The target is a LacI family DNA-binding transcriptional regulator from Micrococcales: MSPSSARRVPGLDSVYSDNLSGAQAATRHLLNLGHRRVVFLANPQTDGYLERQKGFVTVMKEAGLTPEIQPSAYSRTQAARDIGPLLDHADRPTAIFAHNDQSALGVLDAIAARGMRAPSDISVVGYDNTSASTPPGIALTTVDIHAQDLGRTAAEKALQRLTEPGAPTIDVASEPTLIVRGTTGPPPHAA

The starting design is a 65-residue minibinder: MYLYIELDNDEFDGFGSDTPIAAEVELDEDLDDEKIEKLKEIFKQFNMKVEIVSEEEFKKLEKEL

The two are predicted to dock like this:
């Protein structure tokens, strides 16, 4: 049984972000801008990130497009390394959806190292809306998981469980929000 | 008592702005050690890590979030 399946086991409390919905919103944003060749930079190590990948794949398939997956990891440095070869091809993607903000920063590093710019050459979307996404020189389009609200809800429900061990099982999902900033725009050949 | 909460990620056990989920909570009452351990176990079910932090540490983390 995978870790994300354990969150849904009857008899266990769960408090989480709806990664499927958030990834779908991020992917639809790119398609609505006119992108058709989009690569998802993946981290297959946790069920939460696998749900983000699933959200990407679902939207791409619904649009009749090929979902392209580049496996990677959590590390910013590894993300830059893994996306690099794709950027070196003449038939490079016009948009990259990285599984989280750190990986997105790695993608931006790889873009800059090649003399390119986001969004004019390649659009980039991250995930989590961490403090790393907000500096004006970064201005990363990302998905806000509402981390403070999620943590406060988790604390409230955990304290309730401590005082009322027999209380009904809870399952609280938070709906994430796409935050459009400066790293996404129309593809270079907005056709 | 002050709690700092973040996602329990095997690749990233760090404390601070790089963490996917970061929240701070002030409790009305302090918990004893037994309740603190039970709390940590409940947070594990959420795939979250919780730290008990001083008021000074809490205020520093608030500015970073």
């Amino acid at each position: 049984m995978s870790p994300s399946s354990a969150r849904r086991v009857p008899g266990l409390d769960s408090v989480y972000s709806d990664n499927l919905s958030g990834a779908q919103a991020a992917t639809r944003h790119l398609l609505n801008l006119g992108h058709r060749r989009v690569v998802f930079l993946a981290n297959p190590q946790t069920d939460g990130y696998l749900e983000r990948q699933k959200g990407f794949v679902t939207v791409m398939k619904e649009a009749g497009l090929t979902p392209e997956i580049q496996p990677s990891a959590y590390s910013r440095t590894q993300a830059a390394r893994d996306i690099g070869p794709l950027l070196d091809h003449a038939d490079r993607p016009t948009a990259i959806f990285a599984h989280n903000d750190q990986s997105a920063l790695g993608v931006l590093d790889a873009i800059a190292a090649r003399g390119m710019r986001a969004p004019s050459d390649i659009s980039v979307v991250g995930y989590d809306n961490t403090s790393a996404s907000t500096p004006p020189g970064i201005a990363l389009t990302t998905v806000d998981i509402h981390a403070q609200d999620l943590g406060r809800t988790a604390a409230e429900k955990a304290l309730q469980r401590l005082t009322e061990p027999g209380a009904p099982t809870i399952d609280v999902a938070s709906e994430p929000t796409l935050i459009v900033r400066g790293t996404t725009g129309p593809p270079p050949h907005a056709a | 008592m002050y709690l700092y909460i973040e996602l329990d990620n095997d690749e990233f056990d760090g404390f601070g702005s790089d963490t996917p989920i970061a929240a701070e909570v002030e409790l009305d009452e302090d918990l004893d050690d037994e309740k603190i351990e039970k709390l940590k176990e409940i947070f594990k079910q959420f795939n979250m890590k919780v730290e008990i932090v001083s008021e000074e540490e809490f205020k520093k983390l608030e500015k970073e979030l």

The site centres on a target helix presenting A147, L150, G151, A154, A155, A158, L159 and L162. The binder covers this nonpolar face with two strands and its first helix, while a loop reaches target Q45, Y74 and Q102. All structures and binding effects here, however plausible, are computed rather than measured.

Each mutant is made from and compared with the current lead, initially the starting design. Mutations are always in the binder.

## Mutant 1: K35->R

K35, in the first helix, grazes target L162. Predicted affinity following K35->R turns out lower. The mutant has no reliable bound structure, and the faint original contact does not explain the loss.

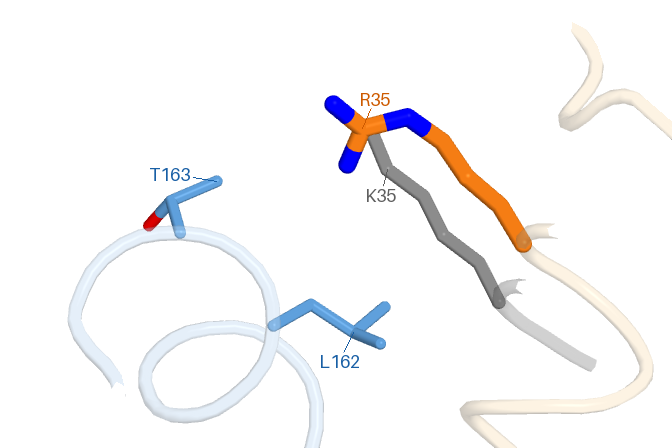
K35->R near target L162 and T163, with the old side chain gray, the new one orange and target residues blue. Throughout, dashed lines are the polar contacts of just the one model drawn; the discussion ignores those that don't recur across predictions.

## Mutant 2: E11->Q/L39->N

Loop residue E11 hydrogen-bonds to target Q45 and the backbone of target Y74, while helical L39 rests on target A158 and L162. The substitutions sharply reduce predicted affinity. No convincing complex emerges. Placing polar asparagine against a nonpolar patch is a plausible cause, although neither mutation is tested alone.

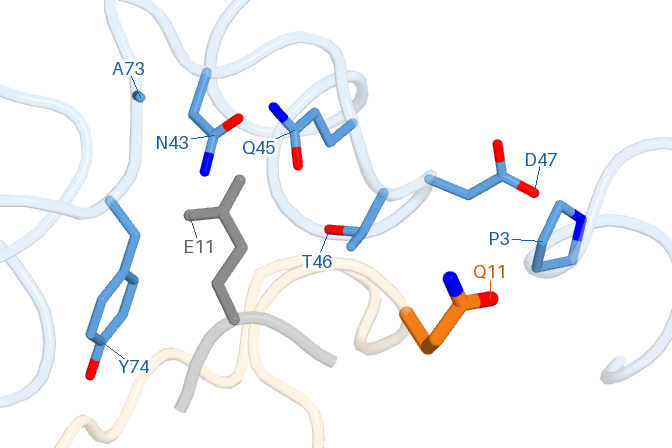
E11->Q, overlaid on the earlier pose, near target Q45, T46 and Y74.

## Mutant 3: F12->W

Loop residue F12 lies against target Y74. If the binder takes on F12->W, its engagement is predicted to be preserved, and the starting design remains the current lead. W12 only brushes target T46, suggesting that the original aromatic contact is dispensable.

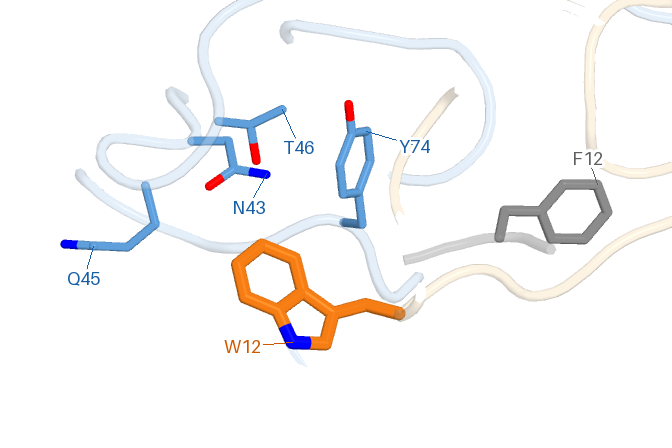
F12->W near target T46 and Y74, with the old binder overlaid on the new pose.

## Mutant 4: Q45->H/F46->N

In the first helix, Q45 skims target L12 and D13, while F46 nestles against target D13, S14, V15 and A154. The prediction for this pair is a large regression from the current lead. No dependable pose is found. Losing the large hydrophobic side chain at 46 probably leaves that patch unfilled, though H45 may contribute.

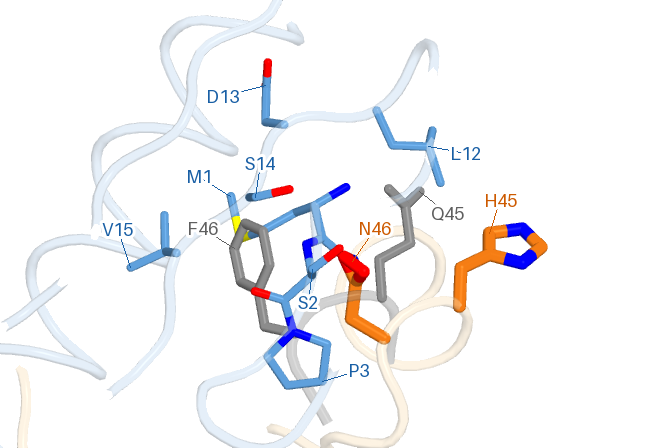
Q45->H/F46->N near target L12, D13, S14 and V15.

## Mutant 5: I21->E/E29->V

I21, on the second strand, contacts target A147 and L150; loop residue E29 has no lasting partner. In terms of predicted binding, the pair is a large improvement, and it becomes the current lead.

The binder shifts. E21 lies against target I145 and D128, despite sharing the latter's charge, and V29 replaces binder L27 on target L159. Binder L7 reaches target A147, binder E24 makes a backbone hydrogen bond to target Q148, and binder A23 leaves target G151. Valine suits a leucine partner, but the gain may reflect the whole rearrangement and cannot be assigned to either mutation.

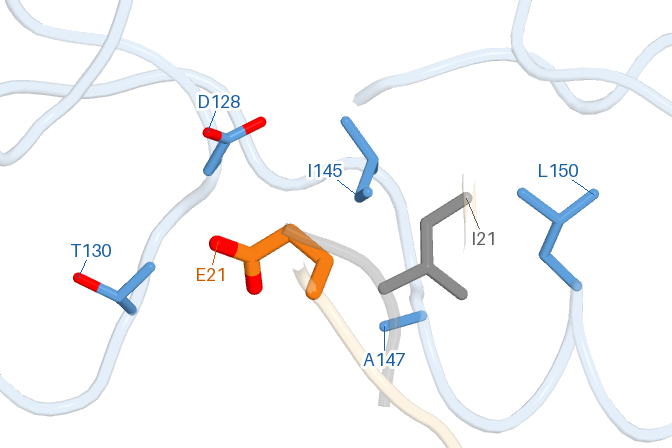
I21->E near target D128, I145, A147 and L150.

## Mutant 6: E11->Q/F46->M

E11 now lacks a stable contact, while F46 still covers target D13, S14, V15 and A154. Once these mutations are introduced, the design is predicted to bind more tightly, and both are carried forward.

Q11 grazes target T46. M46 meets target D13, A154 and A158, and binder M48 gains target V15. Flexible, nonpolar methionine may fit this patch better, though its effect is not separated from that of Q11.

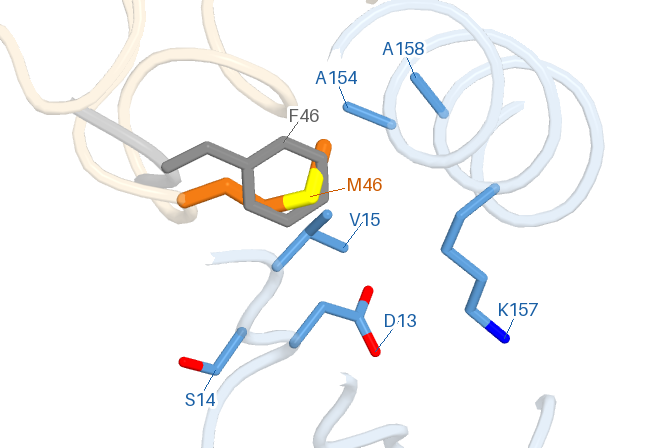
F46->M near target D13, V15, A154 and A158.

## Mutant 7: K35->R

K35 still only skims target L162. Computed affinity following K35->R turns out essentially unchanged, so lysine stays. R35 makes the same faint contact, and binder T19 gains target Q102. The contrast with mutant 1 suggests that a mutation's effect depends on the surrounding design.

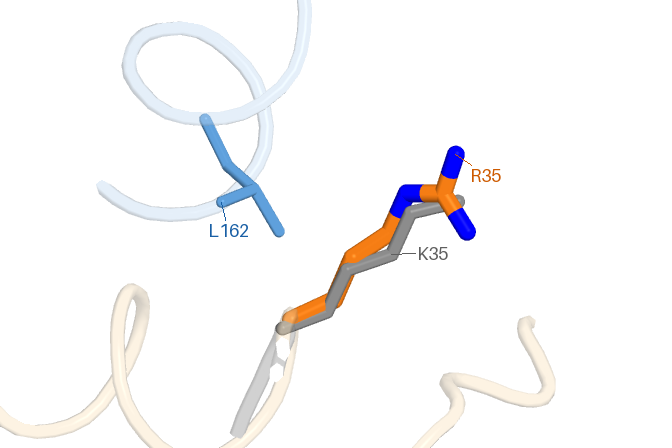
K35->R beside target L162.

## Mutant 8: F12->D/L39->Y

F12 brushes target T46 and Y74, and L39 sits on target A158. The substitutions are neutral with respect to predicted affinity and are not kept.

D12 grazes target Y74, which binder S17 leaves. Y39 covers target A158, L159 and L162 and hydrogen-bonds to the backbone of target A155. There appears to be room for a ring at 39, but the extra contacts bring no net gain.

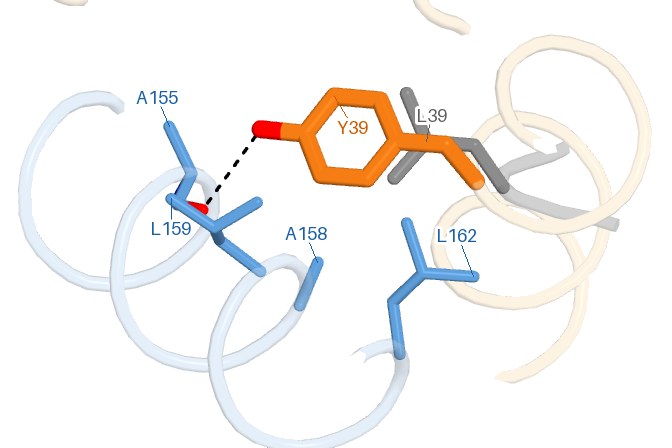
L39->Y near target A155, A158, L159 and L162.

## Mutant 9: L7->E/F12->H

Loop residue L7 rests on target A147 and L150, while F12 lightly contacts target T46 and Y74. If the binder takes on both mutations, its engagement is expected to be impaired. Neither new residue holds a contact, and binder S17 loses target Y74. Since position 12 tolerates other changes, putting a charge beside the nonpolar partners of L7 is the likelier cause.

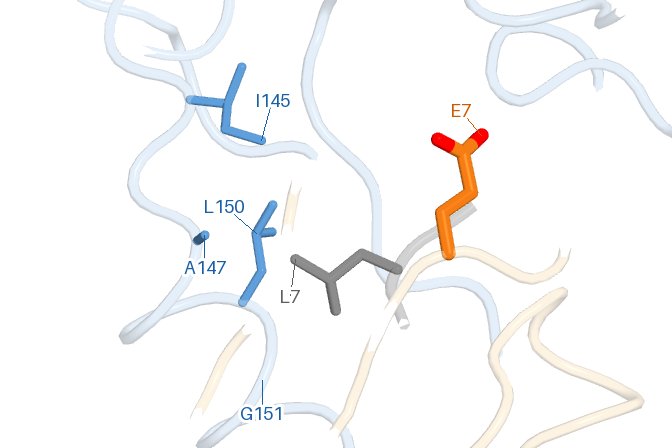
L7->E near target A147 and L150.

## Mutant 10: E21->N/E64->K

In the current lead, E21 forms a salt bridge with target R52 and a hydrogen bond to target Y49, while lying against target D128 and I145. E64, in the second helix, grazes target S131. The prediction is no real change from the current lead, which stands.

N21 keeps the packing and hydrogen-bonds to target D128; K64 still grazes target S131. Relief of charge repulsion may offset the lost polar contacts.

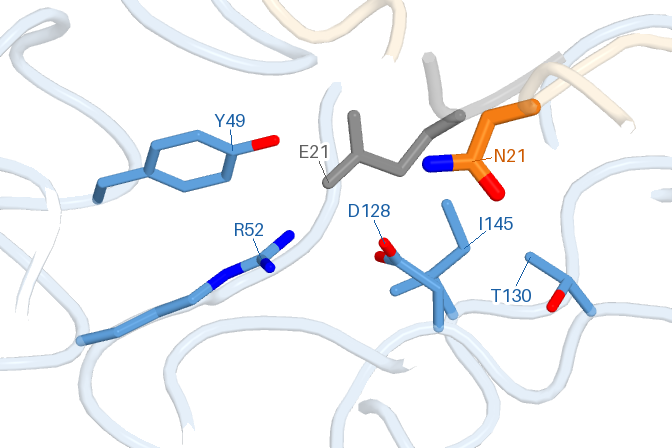
E21->N near target Y49, R52, D128 and I145.

## Mutant 11: D13->E/T19->N

In the binder's loop, D13 skims target Q45 and Y74, and T19 skims target Q102 and T130. In terms of modelled binding, the pair is neither a gain nor a loss. Neither replacement holds a contact, binder P20 takes over from E21 against target D128, and binder S17 leaves target Y74. These peripheral contacts seem to matter little.

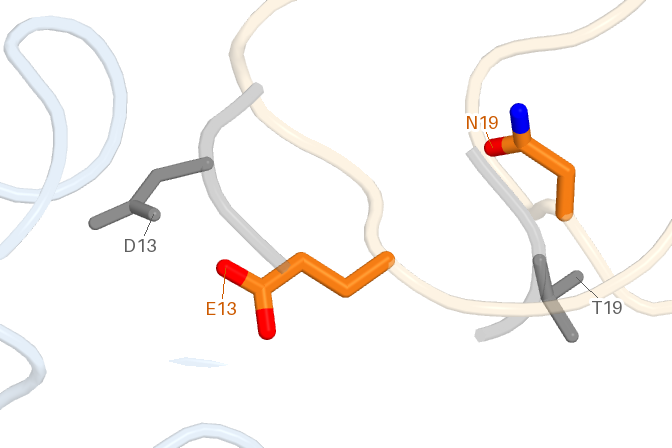
D13->E/T19->N, with the old binder overlaid on the new pose.

## Mutant 12: A23->Y/M46->I

A23, on the second strand, sits against target Q148, and M46 contacts target D13, A154 and A158. Once both mutations are introduced, the design becomes a far weaker binder in the prediction. No reliable complex is obtained. Tyrosine may crowd the strand's close approach to the target helix, or branched isoleucine may fit poorly where methionine lies.

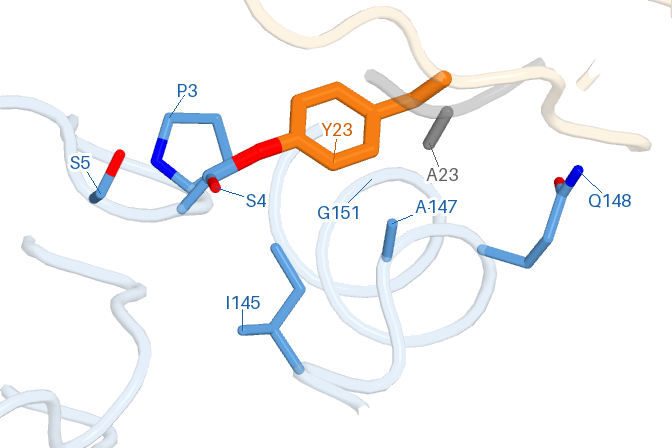
A23->Y near target A147, Q148 and G151.

## Mutant 13: E24->V

E24, on the second strand, makes a backbone hydrogen bond to target Q148. Predicted affinity following E24->V turns out higher, making this mutant the current lead.

V24 keeps that bond, and binder D8 gains a salt bridge with target R7. Valine favors strand conformations, so it may steady the backbone at the interface.

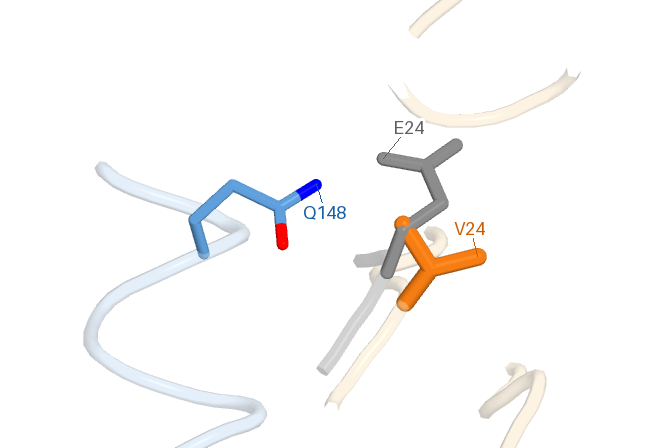
E24->V beside target Q148.

## Mutant 14: D13->Q/Q45->S

Binder D13 grazes target Q45, while the binder's own Q45 rests on target L12. The substitutions are neutral for predicted affinity. Q13 has no stable partner and S45 only brushes target L12 and D13, suggesting that neither original side chain is essential.

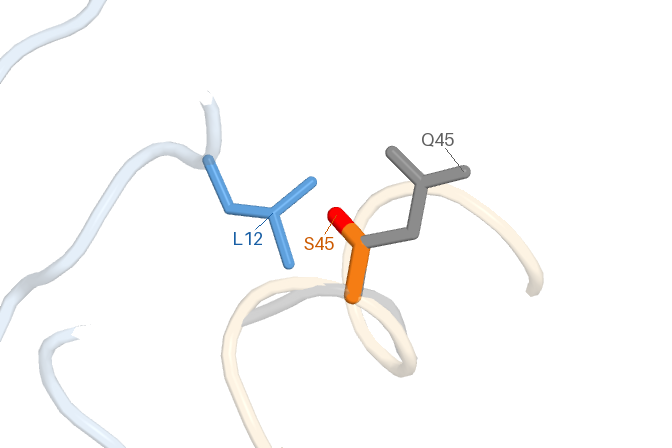
Q45->S beside target L12.

## Mutant 15: S54->T

S54 sits in a loop with no persistent target contact. If the binder takes on S54->T, its engagement is expected to be preserved. T54 also finds no partner, which probably explains the lack of effect.

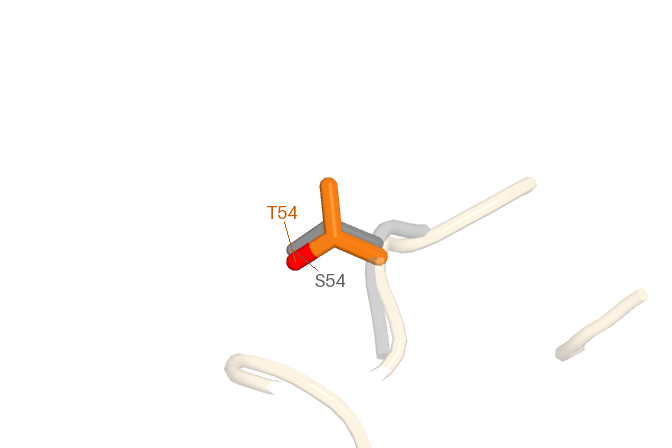
S54->T in close-up.

## Mutant 16: Q11->M/D18->L

Q11 skims target Q45 and T46, and fellow loop residue D18 skims target Y74 and Q102. The computed result is no appreciable change from the current lead. M11 grazes target T46 and L18 grazes target Y74, so these nonpolar side chains probably bury too little surface to help.

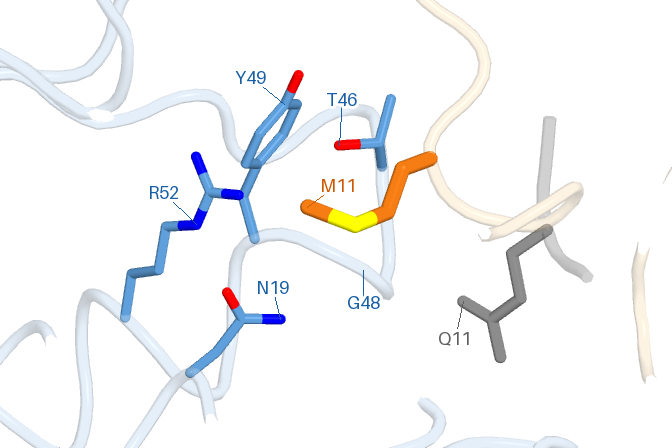
Q11->M near target T46, Y49 and R52, with the old binder overlaid on the new pose.

## Mutant 17: Q11->S/P20->H

Q11 lightly contacts target Q45 and T46, while loop residue P20 has no regular partner. In terms of predicted binding, the pair is level with the current lead. S11 loses contact and H20 just reaches target Y74, consistent with a loosely engaged loop.

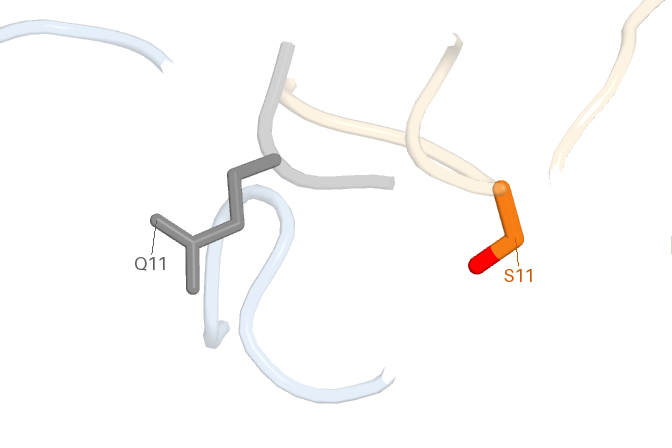
Q11->S, with the old binder overlaid on the new pose.

## Mutant 18: K35->R/L39->F

K35 brushes target L162, and L39 lies on target A158. Once these mutations are introduced, predicted binding is neither tighter nor weaker, so neither is kept.

R35 retains the faint contact and F39 spreads across target A158, L159 and L162, but binder D8 loses its salt bridge to target R7. These changes may cancel, or leucine may already supply enough packing.

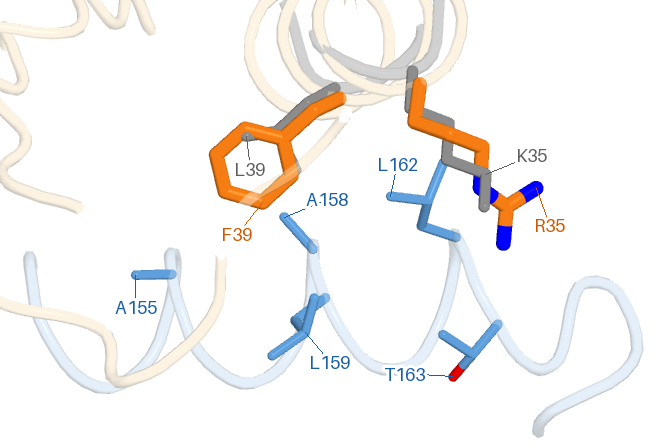
K35->R/L39->F near target A158, L159 and L162.

## The final design

The best design is mutant 13, which carries E11->Q/I21->E/E24->V/E29->V/F46->M. Its interface is confidently modelled, and it is predicted to bind far better than the starting design.

Its sequence is: MYLYIELDNDQFDGFGSDTPEAAVVELDVDLDDEKIEKLKEIFKQMNMKVEIVSEEEFKKLEKEL

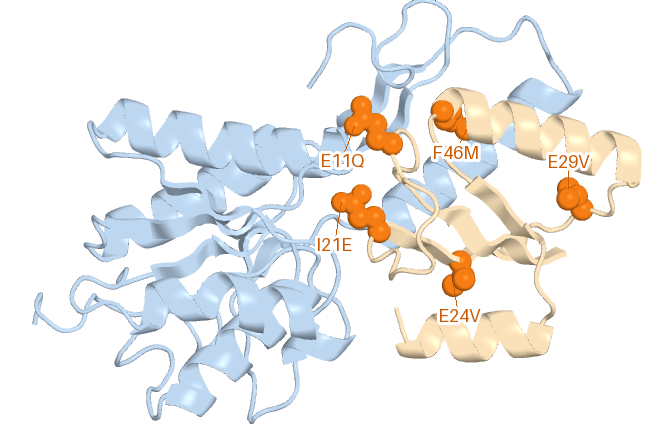
The final complex, with the target pale blue, the binder pale orange and side chains that differ from the start as orange spheres.

## What this target wants

The predictions favor nonpolar coverage of the target helix from A147 to L162. Binder I5, L7, V25, V29, L31, L39, I42, F43, M46 and M48 supply it, although several are never varied. Binder position 39 accepts leucine or an aromatic ring, and methionine suits 46. On the second strand, the favored design has a small residue at 23 and valine at 24, whose backbone bonds to target Q148.

Polar contacts border this core: binder D8 pairs with target R7 and binder E21 with target R52, though asparagine also appears acceptable at 21. Binder loop positions 11 to 13 and 18 to 20 are broadly tolerant.

The predictions argue against asparagine at binder positions 39 or 46, a negative charge at 7, and a bulky residue at 23 combined with isoleucine at 46. Each warning comes from a double mutant, so the individual causes remain inferences.